The target is a glyoxylase family protein from Flavobacteriaceae.

Target sequence: MIKRDTVMRVGRPTDHLEEITKMYVEGLGFEVIGGFDGHSNFSGRMVGHPKHHYHLEFTTHTNEKAGRAPSLENLLIFYVSNETEYKNAISRISNSGFKKVKSFNPYWEGGAQTFEDLDGYRVVINNGESPF

Starting nanobody, numbered sequentially along its chain: QVQLQESGGGLVQAGESLRLSCAASGGTFNIFLMGWFRQAPGKEREFVASILSNGTAFYAMDFVKGRFTISRDNSKNTLYLQMNSLKPEDTAVYYCAALKKYGGEVVLAEDRYWGQGTQVTVSS

All structures and binding effects described here are predicted, not measured, and may be mistaken.

## Candidate 1: Y59L + K101G

With Y59L in CDR2 and K101G in CDR3, the model finds binding about as likely as for the starting design, our first baseline. Tyrosine and leucine at position 59 both only graze target V25 and E26, and K101G gives up just a faint contact with target D37. Neither original side chain appears to contribute much, and the baseline stays.

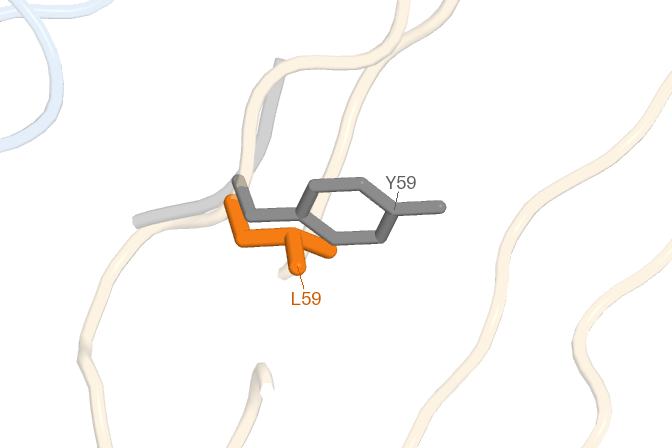
Y59L has no target residue near enough to draw; close-ups show the old side chain in gray, the new one in orange and any target residues in blue. Only one of the repeated predictions is pictured each time, with dashes for its possible hydrogen bonds; the text follows the consensus of the predictions, so the two can differ.

## Candidate 2: S50A + L99F + R112K

Combining S50A in CDR2 with L99F and R112K in CDR3 makes predicted binding far less likely. In the baseline, binder S50 brushes target V32, L99 brushes target I33 and G34, and R112 forms a salt bridge with target E31. The candidate cannot be placed reliably, so its contacts are unknown. Lysine keeps the charge but lacks arginine's reach, and phenylalanine may crowd the target, yet no single mutation can be blamed. All three are dropped.

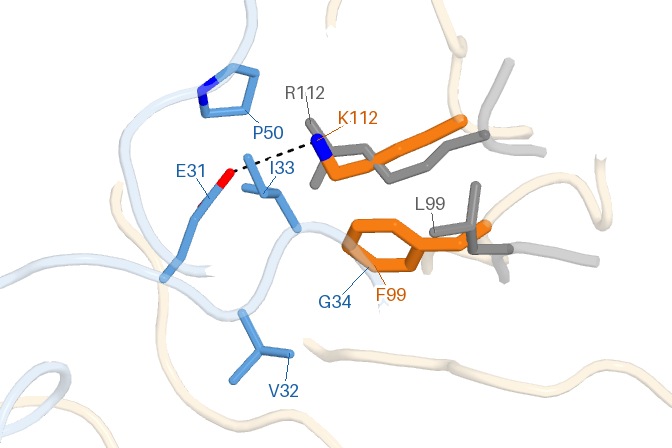
R112K and L99F are shown with target E31, V32, I33, G34 and P50.

## Candidate 3: L33T + G104N

The pair L33T in CDR1 and G104N in CDR3 is much less likely to bind, by the model, and is discarded. Binder L33 normally rests against target V32, while G104 lightly touches target F36 and H39. No dependable complex emerges after the change. The shorter, polar threonine may weaken a hydrophobic contact, although asparagine could also be responsible.

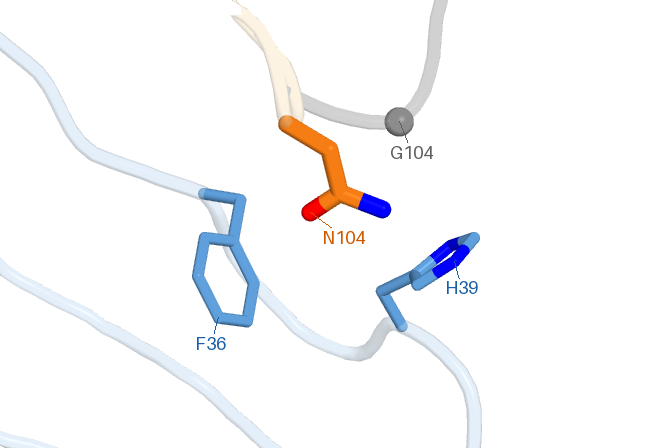
G104N is laid onto the baseline pose beside target F36 and H39.

## Candidate 4: K101W

K101W in CDR3 leaves the predicted chance of binding essentially unchanged. Where lysine skims target D37, tryptophan lies against target G35 and F36. Binder V106 meanwhile trades its contact with target G34 for one with M46. The added aromatic packing brings no evident benefit, so K101 remains.

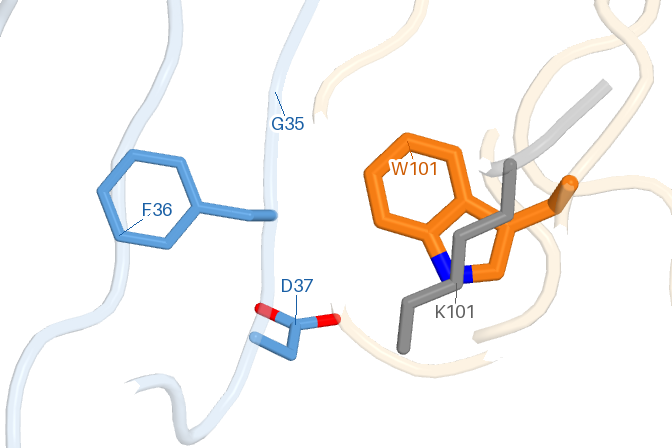
K101W is shown with target G35, F36 and D37.

## Candidate 5: E105W

The model rates E105W, also in CDR3, about as likely to bind as the baseline. The glutamate forms a salt bridge with target R9 and contacts target M46, but sits near the like-charged target E57. Tryptophan loses all three interactions and only grazes target G35 and H39. Lost attraction and relieved repulsion may roughly cancel. The mutation is not kept.

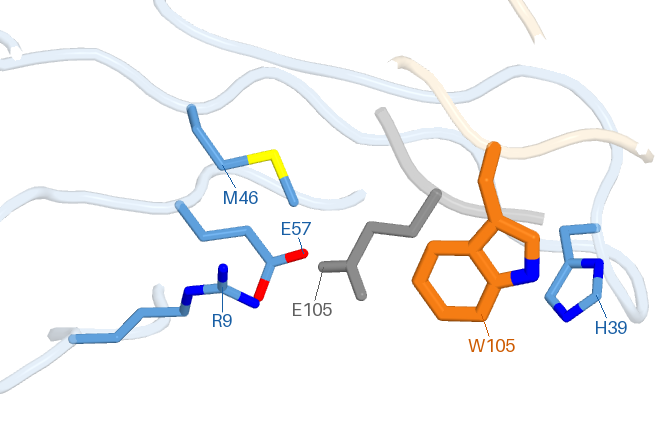
E105W appears with target R9, H39, M46 and E57.

## Candidate 6: F32W

F32W in CDR1 makes the nanobody more likely to bind, according to the model. Phenylalanine contacts target G35 and F36, whereas tryptophan spreads across target V32, G34, G35 and R45 and hydrogen-bonds to target D37. Binder A109 also gains a backbone-to-backbone hydrogen bond with target I33.

Glycines leave a strand's backbone exposed, which plausibly suits a broad, flat ring. Tryptophan also offers a hydrogen-bond donor that phenylalanine lacks. This candidate becomes the baseline.

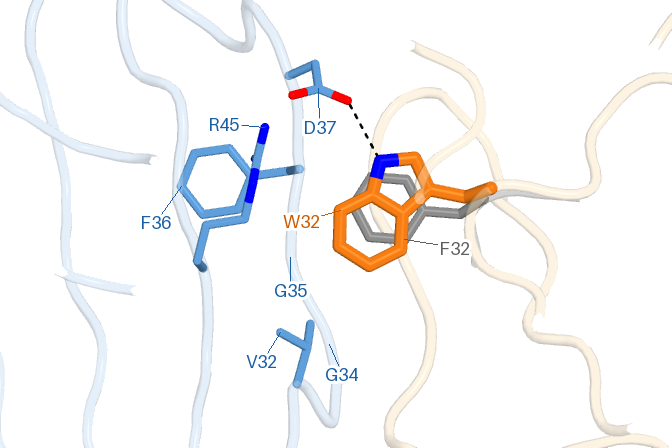
F32W is shown among target V32, G34, G35, F36, D37 and R45.

## Candidate 7: S53W + V107A

Adding S53W in CDR2 and V107A in CDR3 raises the predicted likelihood of binding. Binder S53 has no stable partner, but tryptophan both presses against target D37 and hydrogen-bonds to it. Position 107 remains in light contact with target I33 and now brushes G34 too. Binder D62 also ceases to lie near the like-charged target E26. The tryptophan contacts are a plausible cause, though neither mutation is tested alone. Both enter the baseline.

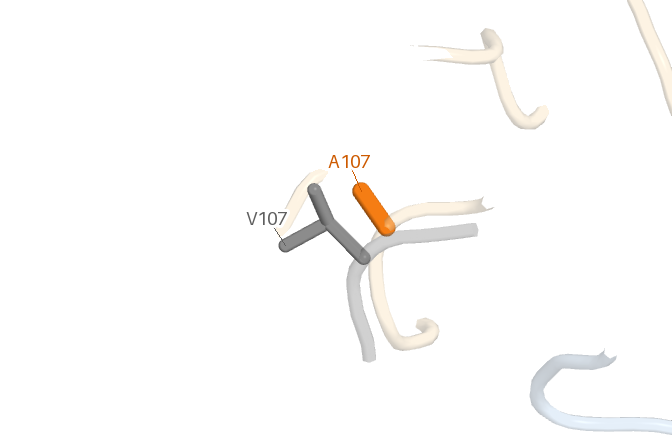
V107A is shown with no target residue close enough to draw.

## Candidate 8: R112N

With R112N in CDR3, modelled binding becomes far less likely. Short, neutral asparagine cannot reproduce arginine's salt bridge to target E31, and the model finds no convincing bound arrangement. This single mutation suggests that the bridge is an anchor. If R112K contributes to the decline in candidate 2, arginine's shape matters along with its charge. R112 stays.

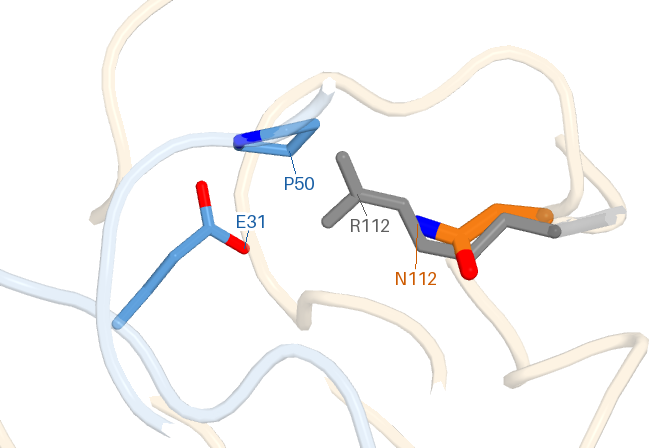
R112N is laid onto the baseline pose near target E31 and P50.

## Candidate 9: L33Y + L52E

A nanobody carrying L33Y in CDR1 and L52E in CDR2 is far less likely to bind in the prediction. The original leucines lean on target V32 and R45, respectively, and the candidate has no reliable placement. Glutamate might seem a natural partner for target R45, but the acidic target E18 is also nearby, and tyrosine may be too bulky for its site. Either could explain the result, and both are rejected.

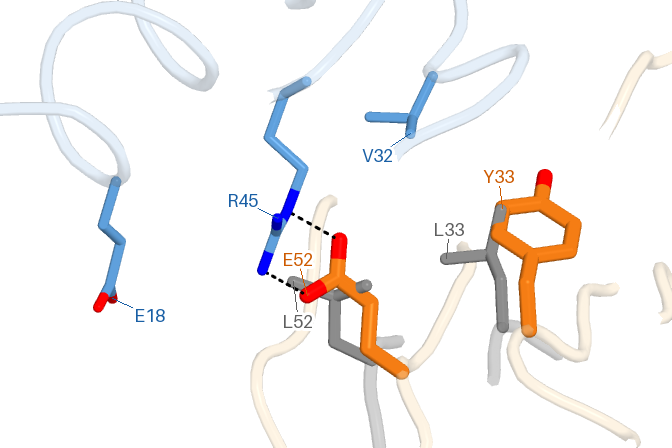
L52E and L33Y appear with target E18, V32 and R45.

## Candidate 10: F29S

By the model, F29S in CDR1 makes binding more likely. Neither phenylalanine nor serine holds a steady contact with the target, so the contacts do not explain the gain. An effect on the shape of the loop carrying binder W32 and L33 is possible but unproven. F29S joins the baseline.

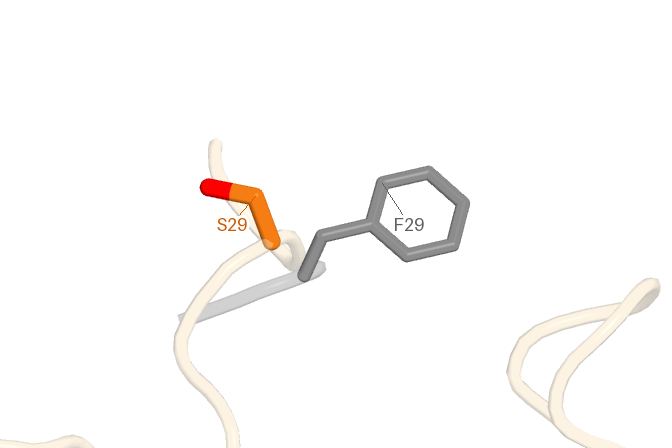
F29S is shown without target residues, none being near enough to draw.

## Candidate 11: W32E + T56Y

Together, W32E in CDR1 and T56Y in CDR2 sharply lower the computed likelihood of binding. The model cannot settle on a complex. W32E removes the ring covering the target's glycines and puts a negative charge near target D37, a likely penalty. Binder T56 contacts target E18, however, and a larger tyrosine could disturb that site as well. Neither mutation is retained.

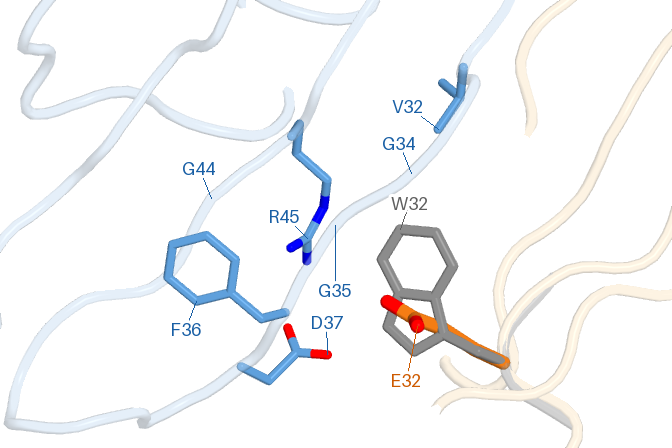
W32E is laid onto the baseline pose among target residues including G34, G35, D37 and R45.

## Candidate 12: G104D

Predicted binding is about equally likely with G104D in CDR3. Glycine has no persistent target contact in this baseline, while aspartate touches and hydrogen-bonds to target H39. Binder E105 loses the hydrogen bond it has by now formed to that histidine, so one bond may simply replace another.

Elsewhere, binder N54 gains a hydrogen bond to target E18, and binder V106 and A109 meet target G35 and P50, respectively. These additions yield no clear advantage, and the baseline is unchanged.

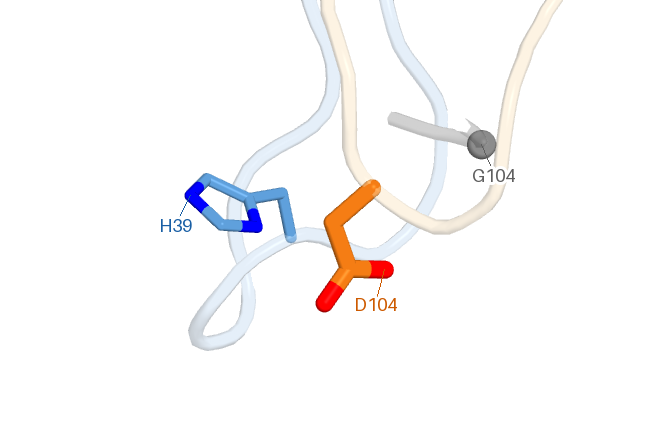
G104D is shown beside target H39, with the baseline binder laid onto the new pose.

## Candidate 13: L33V + L52M

L33V in CDR1 plus L52M in CDR2 leaves the nanobody much less likely to bind, by the model. Methionine preserves the contact with target R45, but the shorter valine scarcely reaches target V32. Binder W32 and E105 lose their hydrogen bonds to target D37 and H39, and binder K65 loses its salt bridge to target E26. New packing by binder M61, L99 and V106 does not appear to compensate.

The pair is dropped. Every candidate replacing L33 has fared poorly, which suggests a need for leucine, although each carries a second mutation.

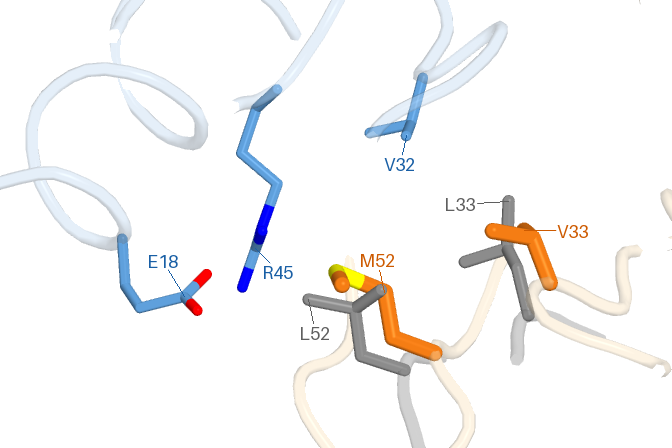
L52M and L33V are shown with target E18, V32 and R45.

## Candidate 14: K101A

K101A in CDR3 makes no appreciable difference to the modelled chance of binding. Neither residue engages the target steadily. Binder D62 gains a salt bridge to target R92, and binder M61 and V106 gain contacts with target E26 and F36. In exchange, binder K65 and E105 lose their links to target E26 and H39. These interactions seem interchangeable, and the baseline keeps K101.

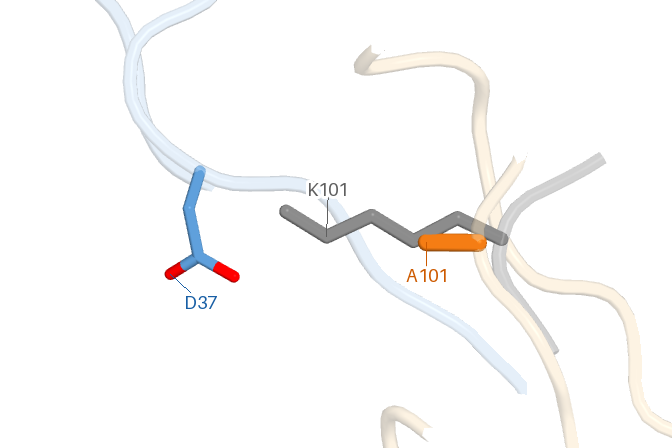
K101A is shown near target D37.

## Candidate 15: L99V + Y102G + G104D

The CDR3 combination L99V + Y102G + G104D is more likely to bind, in the model's estimate. L99V removes a faint contact with target I33, position 102 has no stable partner before or after, and D104 only brushes target H39. Binder N54 again gains a hydrogen bond to target E18 as E105 loses its bond to target H39.

G104D alone produces the same exchange without benefit, so the gain probably involves L99V, Y102G or the combination. The contacts do not reveal how. All three are kept.

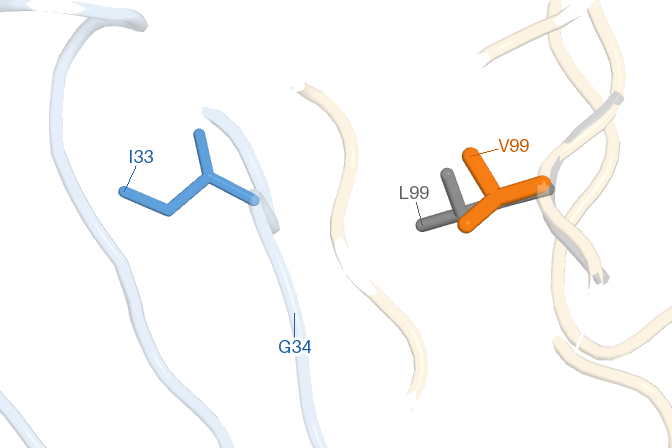
L99V is shown with target I33 and G34.

## The resulting design

The best design carries F29S + F32W + S53W + L99V + Y102G + G104D + V107A. The model finds it far more likely to bind than the starting nanobody and is confident of its interface.

Final sequence: QVQLQESGGGLVQAGESLRLSCAASGGTSNIWLMGWFRQAPGKEREFVASILWNGTAFYAMDFVKGRFTISRDNSKNTLYLQMNSLKPEDTAVYYCAAVKKGGDEVALAEDRYWGQGTQVTVSS

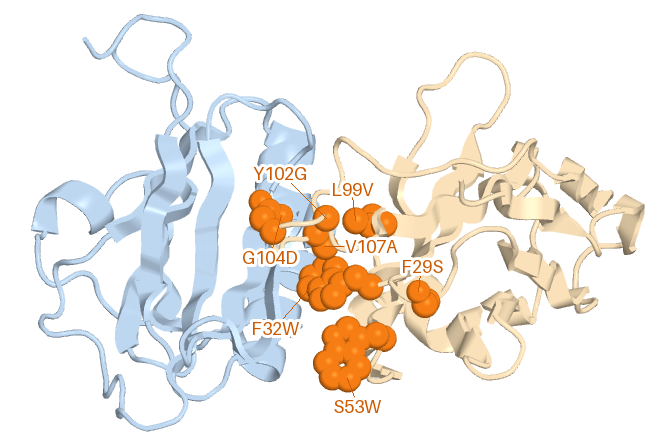
The whole final complex shows the target in pale blue, the binder in pale orange and the side chains that differ from the start as orange spheres.

## What this target wants from a binder

The predictions favor a binder that covers the target strand from E31 to D37. At one end, binder R112 pairs with target E31, which also contacts framework residues F37 and F47. At the other, binder W32 covers target G34 and G35 and joins W53 in hydrogen-bonding to target D37. Between them, binder A107 and A109 make backbone hydrogen bonds with target G35 and I33. Single mutations support arginine at 112 and tryptophan at 32 most directly.

Hydrophobic side chains are favored alongside this strand: binder L33 on target V32, L52 on target R45, and F58 on target T21, K22, V25 and V32. Binder N54 and K65 add polar links to target E18 and E26, though these seem less decisive. Smaller residues at binder position 29, and at 99 and 102 in combination with G104D, are also favored, for reasons the contacts leave open.

The predictions argue against replacing binder R112 and, less certainly because the mutations come in pairs, against changing L33 or placing acids at positions 32 and 52. Tryptophan at binder position 101 or 105 brings no predicted gain, so bulk alone seems insufficient: the favored tryptophans combine packing with a hydrogen bond.